Editing a minibinder against a winged helix DNA-binding protein

The target is a winged helix DNA-binding protein: MLEDAFQAVYTKFKLHFYQKVFHRFATREATLTTVESFCMEGIMAMGEPTIAEFSRMMQISTPNAAYKIGSLVRKGYVEKIQSTTDRREYHLRPTQKYIDYYSISYSYLHTVIERVRERFSPEDVKKLEEMLVIINDELMPELQLPPRKAAPDKPAQPAPSPSAPPEE

The starting minibinder is: GRTFEEVREFNQFAIPMIMENGIKNPDIQKQAREIAEKLKKVKEGDMAELEKIFKELKALFEKLVSQ

Co-folded model of the target and the binder:
């Protein structure tokens, strides 16, 4: 019941992602390779990780991670932001170019959430948000995000905001 | 990277992804294994055969998501 409902939604997000990967490869619309697409989705999910954090999450060697990041920077999909707490480290931020035209997960999540807001009452939407926050913060301890202060993966308005949104 | 290598890499990725997501569908499993055997036999530089395999994998994935 609840498990089946959750599994169905999760499966649809997963298969939509793979469907888009197939489409982009078939049409050559994006300049990202399949591996690079997964790298970008990982960077999006982790919220501005360092290269070391990215390497650990993706379970690839640091030299391999650095190579892949270099390609993404050259293609204009990632920028390196110097860490304020470790001057020798850089955080990986997806560029506006990537978010606007190539982010698969962000685009589809946004679409589905807009439909949720239209279909359900504001009270039900707020309750859903509160439960998802608890699930993420308390009920999934096995998946640790990088210790850096990254933007939340699912805020209503990440990088595309034309101006900094009000803090709430 | 070469275009041949890019298609080969994608085909190599797509096969286990389709098998994992179609684990409960014996027809998907059978077709994916058959395509994997074709991929093993592709001669170096045979782009036409790789593109044929890609089209088969795309059709198989579309079958998976429509079930």
């Amino acid at each position: 019941m609840l498990e089946d409902a959750f599994q169905a939604v999760y499966t649809k997000f997963k298969l939509h992602f793979y469907q888009k990967v197939f489409h982009r490869f078939a049409t050559r619309e994006a300049t990202l390779t399949t591996v690079e697409s997964f790298c970008m989705e990982g960077i999006m999910a982790m919220g501005e990780p360092t290269i070391a954090e990215f390497s650990r999450m993706m379970q690839i060697s640091t030299p391999n991670a650095a190579y892949k990041i270099g390609s993404l920077v050259r293609k204009g999909y990632v920028e390196k932001i110097q860490s304020t707490t470790d001057r020798r480290e850089y955080h990986l931020r997806p560029t506006q170019k990537y978010i606007d035209y190539y982010s698969i997960s962000y685009s589809y999540l946004h679409t589905v959430i807009e439909r949720v807001r239209e279909r359900f009452s504001p009270e039900d939407v707020k309750k859903l948000e509160e439960m998802l926050v608890i699930i993420n913060d308390e009920l999934m301890p096995e998946l640790q995000l990088p210790p850096r202060k990254a933007a939340p993966d699912k805020p209503a308005q990440p990088a595309p905001s034309p101006s900094a949104p009000p803090e709430e | 990277g070469r275009t041949f290598e890019e298609v080969r890499e994608f085909n190599q990725f797509a096969i286990p992804m389709i098998m994992e997501n179609g684990i409960k569908n014996p027809d998907i499993q059978k077709q994916a294994r058959e395509i994997a055997e074709k991929l093993k036999k592709v001669k170096e530089g045979d782009m036409a055969e790789l593109e044929k395999i890609f089209k088969e994998l795309k059709a198989l994935f579309e079958k998976l998501v429509s079930q």

All structures and binding effects described here are computed predictions, not laboratory measurements.

What would you expect the binder edits E51→A and K58→L to do to the strength of binding?

Result: Probably nothing, so the starting design remains the reference, the best design so far on which each mutant is built. Both edits sit in helix 3. A51 gives up a marginal contact with target R28, while L58 keeps the lysine's contact with target F22 but loses A26. A purely hydrophobic side chain at 58 brings no evident gain in this pairing.

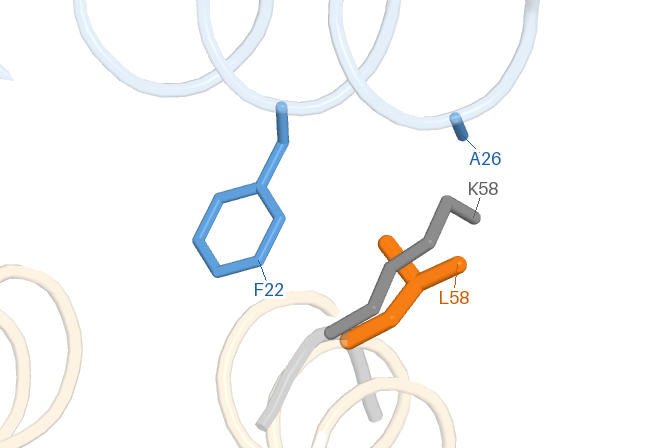
K58→L, with the old side chain in gray, the new one in orange, and target F22 and A26 in blue. Throughout, dashed lines are the polar contacts of just the one model drawn; only those that persist from model to model count as bonds in the text.

Would the binder hold the target more firmly with K58→Y?

Result: Yes, it is predicted to hold more firmly, and this mutant becomes the reference. Tyrosine lies against target F22 and A26 as lysine did, but its broad, uncharged ring may cover that nonpolar patch better. New contacts in helix 1 could also contribute: binder E6 meets target T33 and forms a salt bridge with K75, and binder E9 hydrogen-bonds to T33.

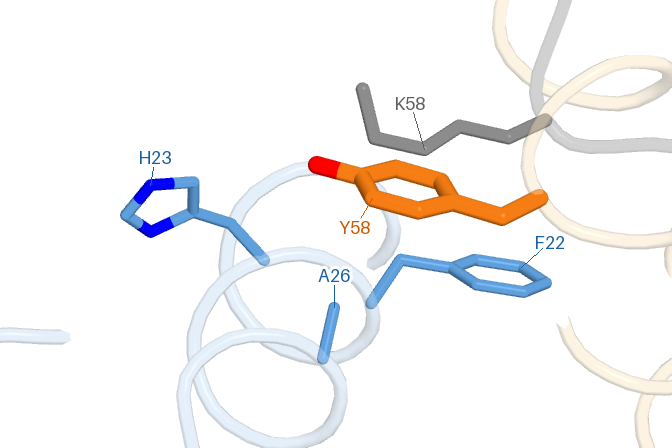
K58→Y beside target F22, H23 and A26.

What is the expected effect of V7→I and F13→N, both in helix 1?

Result: They are expected to enhance binding, and both join the reference. I7 rests on target F25 as valine did. F13 lay against target T34 and V35, whereas N13 touches T33 and V35, hydrogen-bonds to T33 and makes a backbone hydrogen bond with T34. A small polar residue plausibly suits these threonines better, though neither edit is tested alone. Elsewhere, binder E62 gains a hydrogen bond to target Q19, and the recent contacts of binder E6 and E9 disappear.

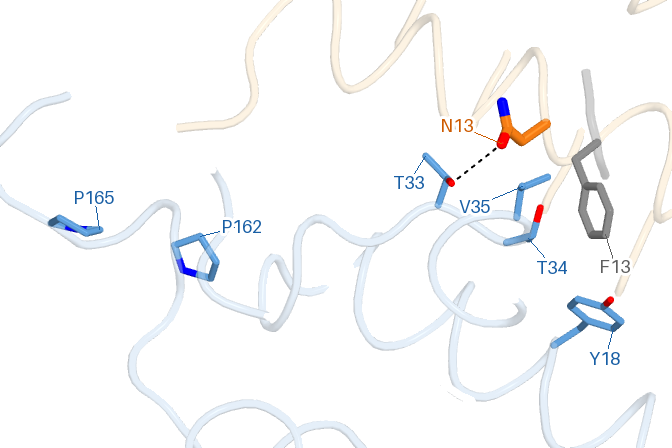
F13→N with target Y18, T33, T34 and V35.

Do F54→Y and V65→K make this a weaker binder?

Result: Yes, far weaker in the prediction. In helix 3, Y54 keeps its contacts with target F22, F25 and A26 and adds hydrogen bonds to the backbone there. K65 leaves target L15 to hydrogen-bond with Q19. Both edits put polar groups where nonpolar contacts were, and the new bonds may not repay the cost of shedding water.

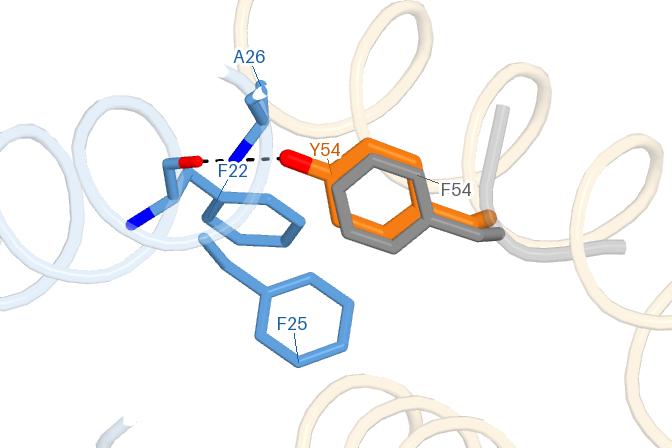
F54→Y with target F22, F25 and A26.

Is binding better after G1→Q and F10→Y, or not?

Result: Not better; predicted binding is much worse. In the reference, G1 at the binder's tip only grazes target R28, while F10 in helix 1 nestles among target V21, F22, F25 and T33. That makes position 10 the likelier culprit, but the mutant cannot be placed reliably on the target, so there are no new contacts to inspect.

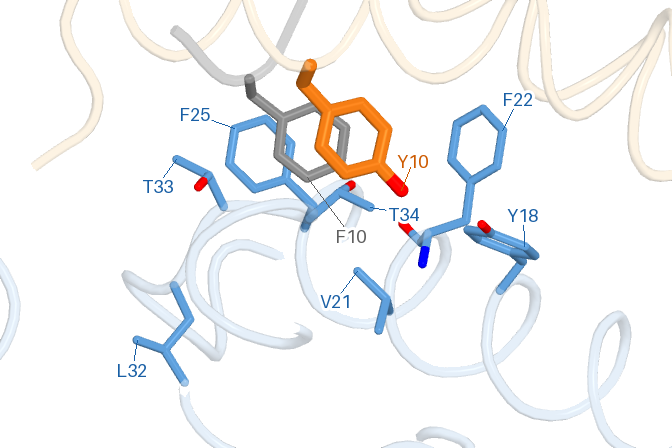
F10→Y among target V21, F22, F25 and T33.

What, if anything, would you expect G1→S and N13→S to do to binding?

Result: Probably little or nothing, and the reference stays. S1 is as peripheral to target R28 as glycine was. S13 still touches target T33, and it trades the hydrogen bond to that residue for additional ones to T34 and the backbone of V35. Serine seems to be another workable small polar partner for this stretch.

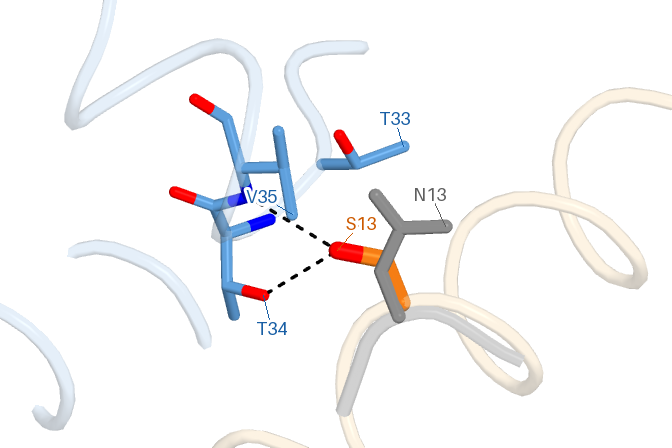
N13→S beside target T33, T34 and V35.

Would I7→M with F10→Y give the binder a firmer hold?

Result: No, the modelled hold is far looser. M7 stays on target F25, and Y10 keeps the phenylalanine's neighbors while adding target L32. Binder L57 slips off target F22, but the contacts hardly explain so large a drop. Suspicion falls on Y10, now shared by two poor mutants.

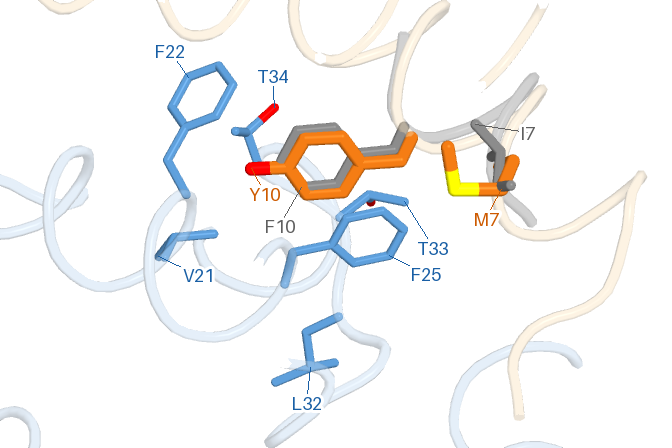
F10→Y and I7→M with target V21, F22, F25, L32 and T33.

What effect should we expect from R2→H and N13→K?

Result: They are expected to diminish binding greatly. In the binder's opening loop, H2 preserves the arginine's contact and backbone hydrogen bond with target F25 but no longer reaches R28. K13 loses the asparagine's hydrogen bonds and only brushes target T34 and V35. A long, charged lysine may be a poor fit for that close polar contact, although either edit could be responsible.

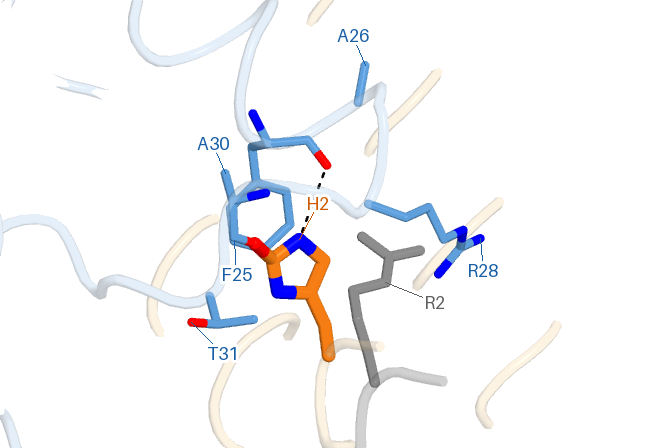
R2→H near target F25, A26 and R28.

Do E6→D and M17→L weaken the binder's grip?

Result: No, the computed grip is stronger, and both edits enter the reference. In helix 1, the shorter D6 settles against target T31, which glutamate only skimmed. L17 keeps the methionine's contact with target Y18 and exchanges F22 for T34. Binder Y58 also gains target H23, while binder L57 loses its packing against F22. Both new side chains are less flexible and may cost less to fix in place, but their contributions cannot be separated.

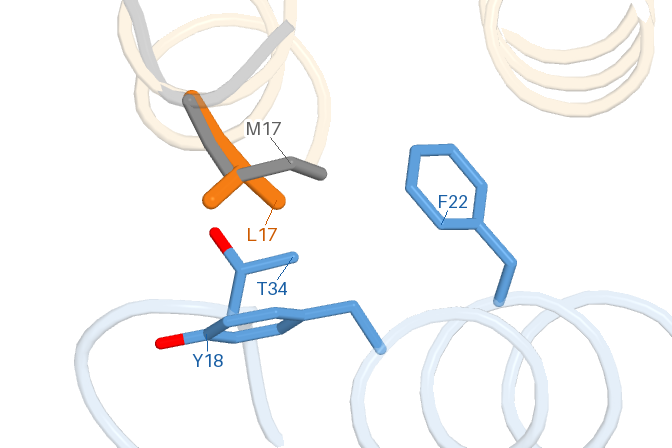
M17→L with target Y18, F22 and T34.

Is binding better after F10→Y alone?

Result: No, it is predicted to be far worse. Y10 keeps most of the phenylalanine's contacts, loses target L32 and hydrogen-bonds to the backbone of target F22. Nearby, binder E9 loses a salt bridge with target K75. Here the added hydroxyl is the only chemical change. It probably crowds a snug, largely nonpolar pocket or is costly to bury there, which would also fit both earlier Y10 mutants.

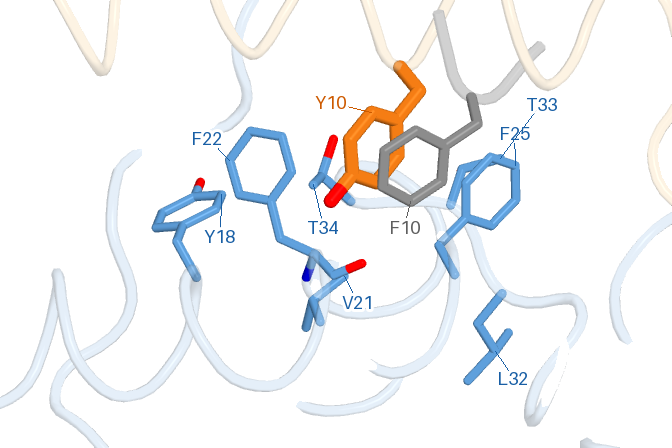
F10→Y surrounded by target V21, F22, F25, L32, T33 and T34.

What would you expect N21→L and F61→Y to do to binding?

Result: Probably weaken it a great deal. In helix 1, L21 touches target K14 and L15 but cannot make the asparagine's hydrogen bond to K14. In helix 3, Y61 stays against target Y18, Q19 and F22, but replaces packing against L15 with a hydrogen bond to its backbone. The lost polar partner, another hydroxyl in the interface, or both could account for the decline.

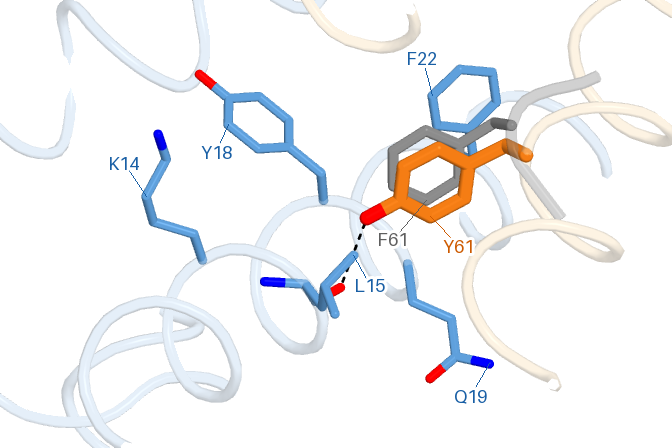
F61→Y with target K14, L15, Y18, Q19 and F22.

Would the binder hold on more firmly with F54→M?

Result: No, much less firmly, according to the prediction. M54 still reaches target F25 and A26 but loses F22, and several helix 1 contacts shift. Since methionine is also hydrophobic, this single edit suggests that the site needs the shape of a flat ring spanning both target phenylalanines.

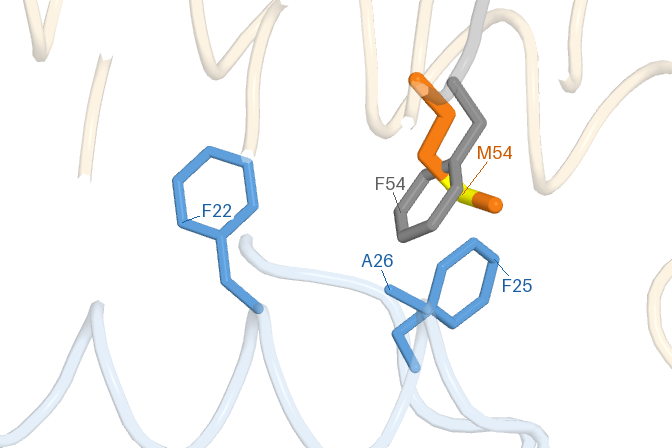
F54→M beside target F22, F25 and A26.

What is the expected effect of F54→I together with V65→T?

Result: The pair is expected to diminish binding sharply. Like methionine, I54 keeps target F25 and A26 but misses F22. T65 is about the size of valine but more polar, and the contact with target L15 fades to a graze. The outcome fits a need for phenylalanine at 54, though T65 may share the blame.

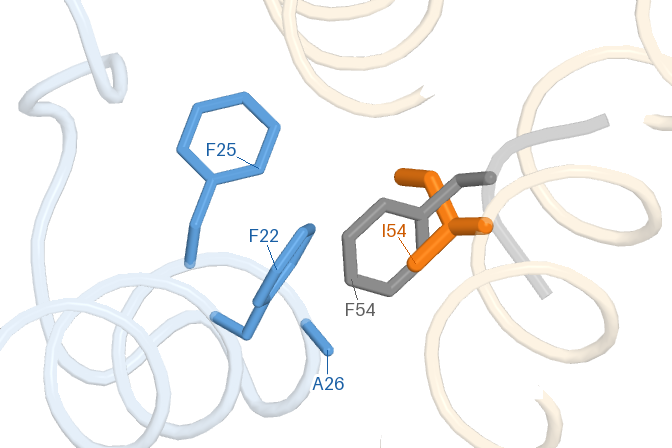
F54→I with target F22, F25 and A26.

Do R2→V and F54→R make for a weaker binder?

Result: Yes, a far weaker one is predicted. No dependable bound structure emerges, so only the old contacts offer clues. Binder R2 lay along target F25 and R28, a reach that valine may lack. Arginine at 54 would bring a charge to the nonpolar patch of target F22, F25 and A26.

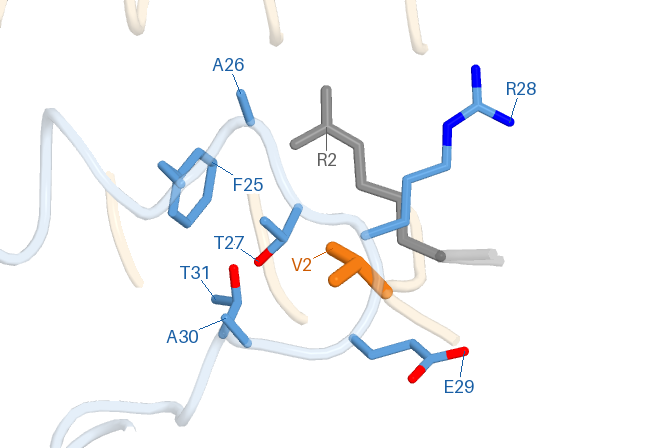
R2→V near target F25, A26, T27 and R28.

How would you expect D6→M and F61→V to change binding, if at all?

Result: They probably weaken it severely. In the reference, D6 touches target T31, and F61 spans target L15, Y18, Q19 and F22. Valine is likely too small to fill the ring's place, but the mutant's position on the target is uncertain, and the edit at 6 may matter too.

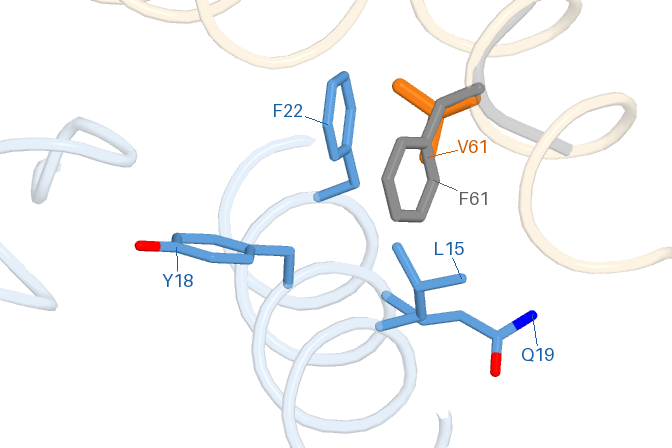
F61→V laid onto the reference's pose, with target L15, Y18, Q19 and F22.

Would I7→W and E62→N make the binder hold more firmly?

Result: No, the expected hold is less firm. W7 lies on target F25 just as isoleucine did, and N62 in helix 3 retains the hydrogen bond to target Q19. Binder E51 loses a salt bridge with target R28. The bulky tryptophan might nudge the helices, but contacts at the edited positions do not explain the result.

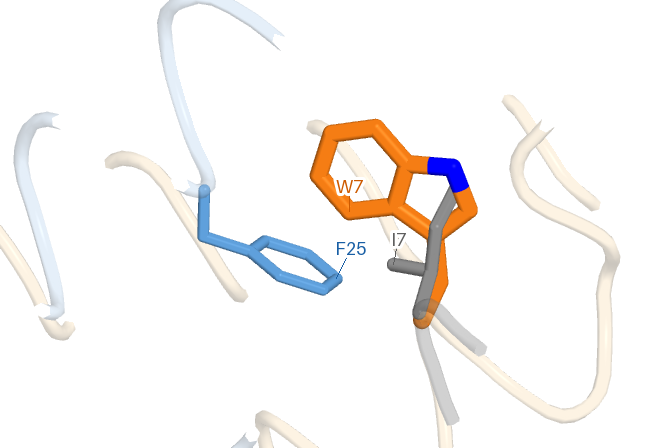
I7→W beside target F25.

What effect on binding is expected from L57→I and F61→R?

Result: They are expected to diminish it greatly, leaving the reference unchanged. L57 in helix 3 makes only glancing contact with target F22, whereas F61 sits among target L15, Y18, Q19 and F22. Burying a charge in place of that ring is the more plausible problem, though no trustworthy model of this complex is available to check.

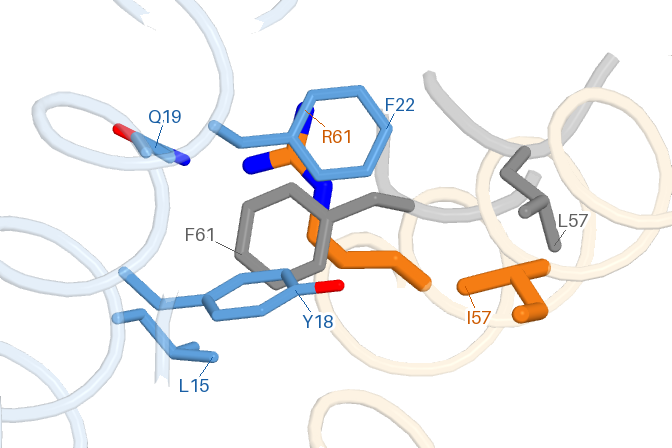
F61→R and L57→I with target L15, Y18, Q19 and F22.

The best design overall carries E6→D, V7→I, F13→N, M17→L and K58→Y. It has a confidently modelled interface and is predicted to bind far better than the starting design.

Its sequence is: GRTFEDIREFNQNAIPLIMENGIKNPDIQKQAREIAEKLKKVKEGDMAELEKIFKELYALFEKLVSQ

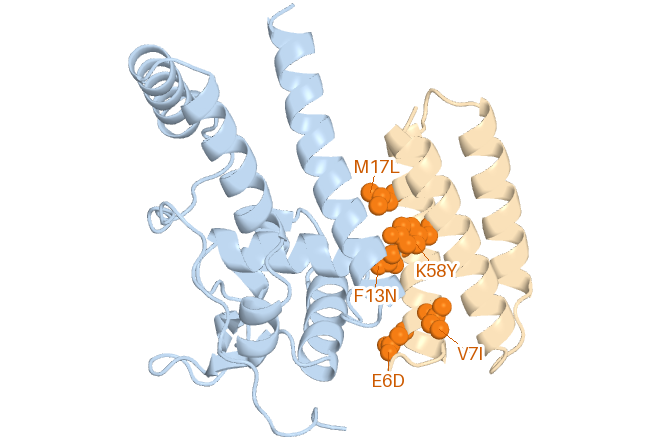
The final complex, with the target in pale blue, the binder in pale orange and the side chains that differ from the start as orange spheres.

Against this target, the predictions favor a binder that covers the hydrophobic helix face around target Y18, F22 and F25 with three phenylalanines, at binder positions 10, 54 and 61. The evidence is most direct at 10 and 54, where single edits do great harm, while 61 is only changed alongside other positions. Beside this core, tyrosine is favored over lysine at binder 58, against target F22, H23 and A26.

Around those rings, the predictions favor a small polar residue at binder 13, asparagine or perhaps serine, to hydrogen-bond with the target's T33 to V35 stretch. Binder D6, I7 and L17 are favored as members of paired edits. The best design also retains binder R2 against target F25, binder V65 against target L15, and hydrogen bonds from binder N21 and E62 to target K14 and Q19, respectively.

What the predictions disfavor is changing the three core phenylalanines. Every mutant that gives one a hydroxyl, or swaps it for a nonaromatic or charged side chain, fares far worse, even when it gains a hydrogen bond.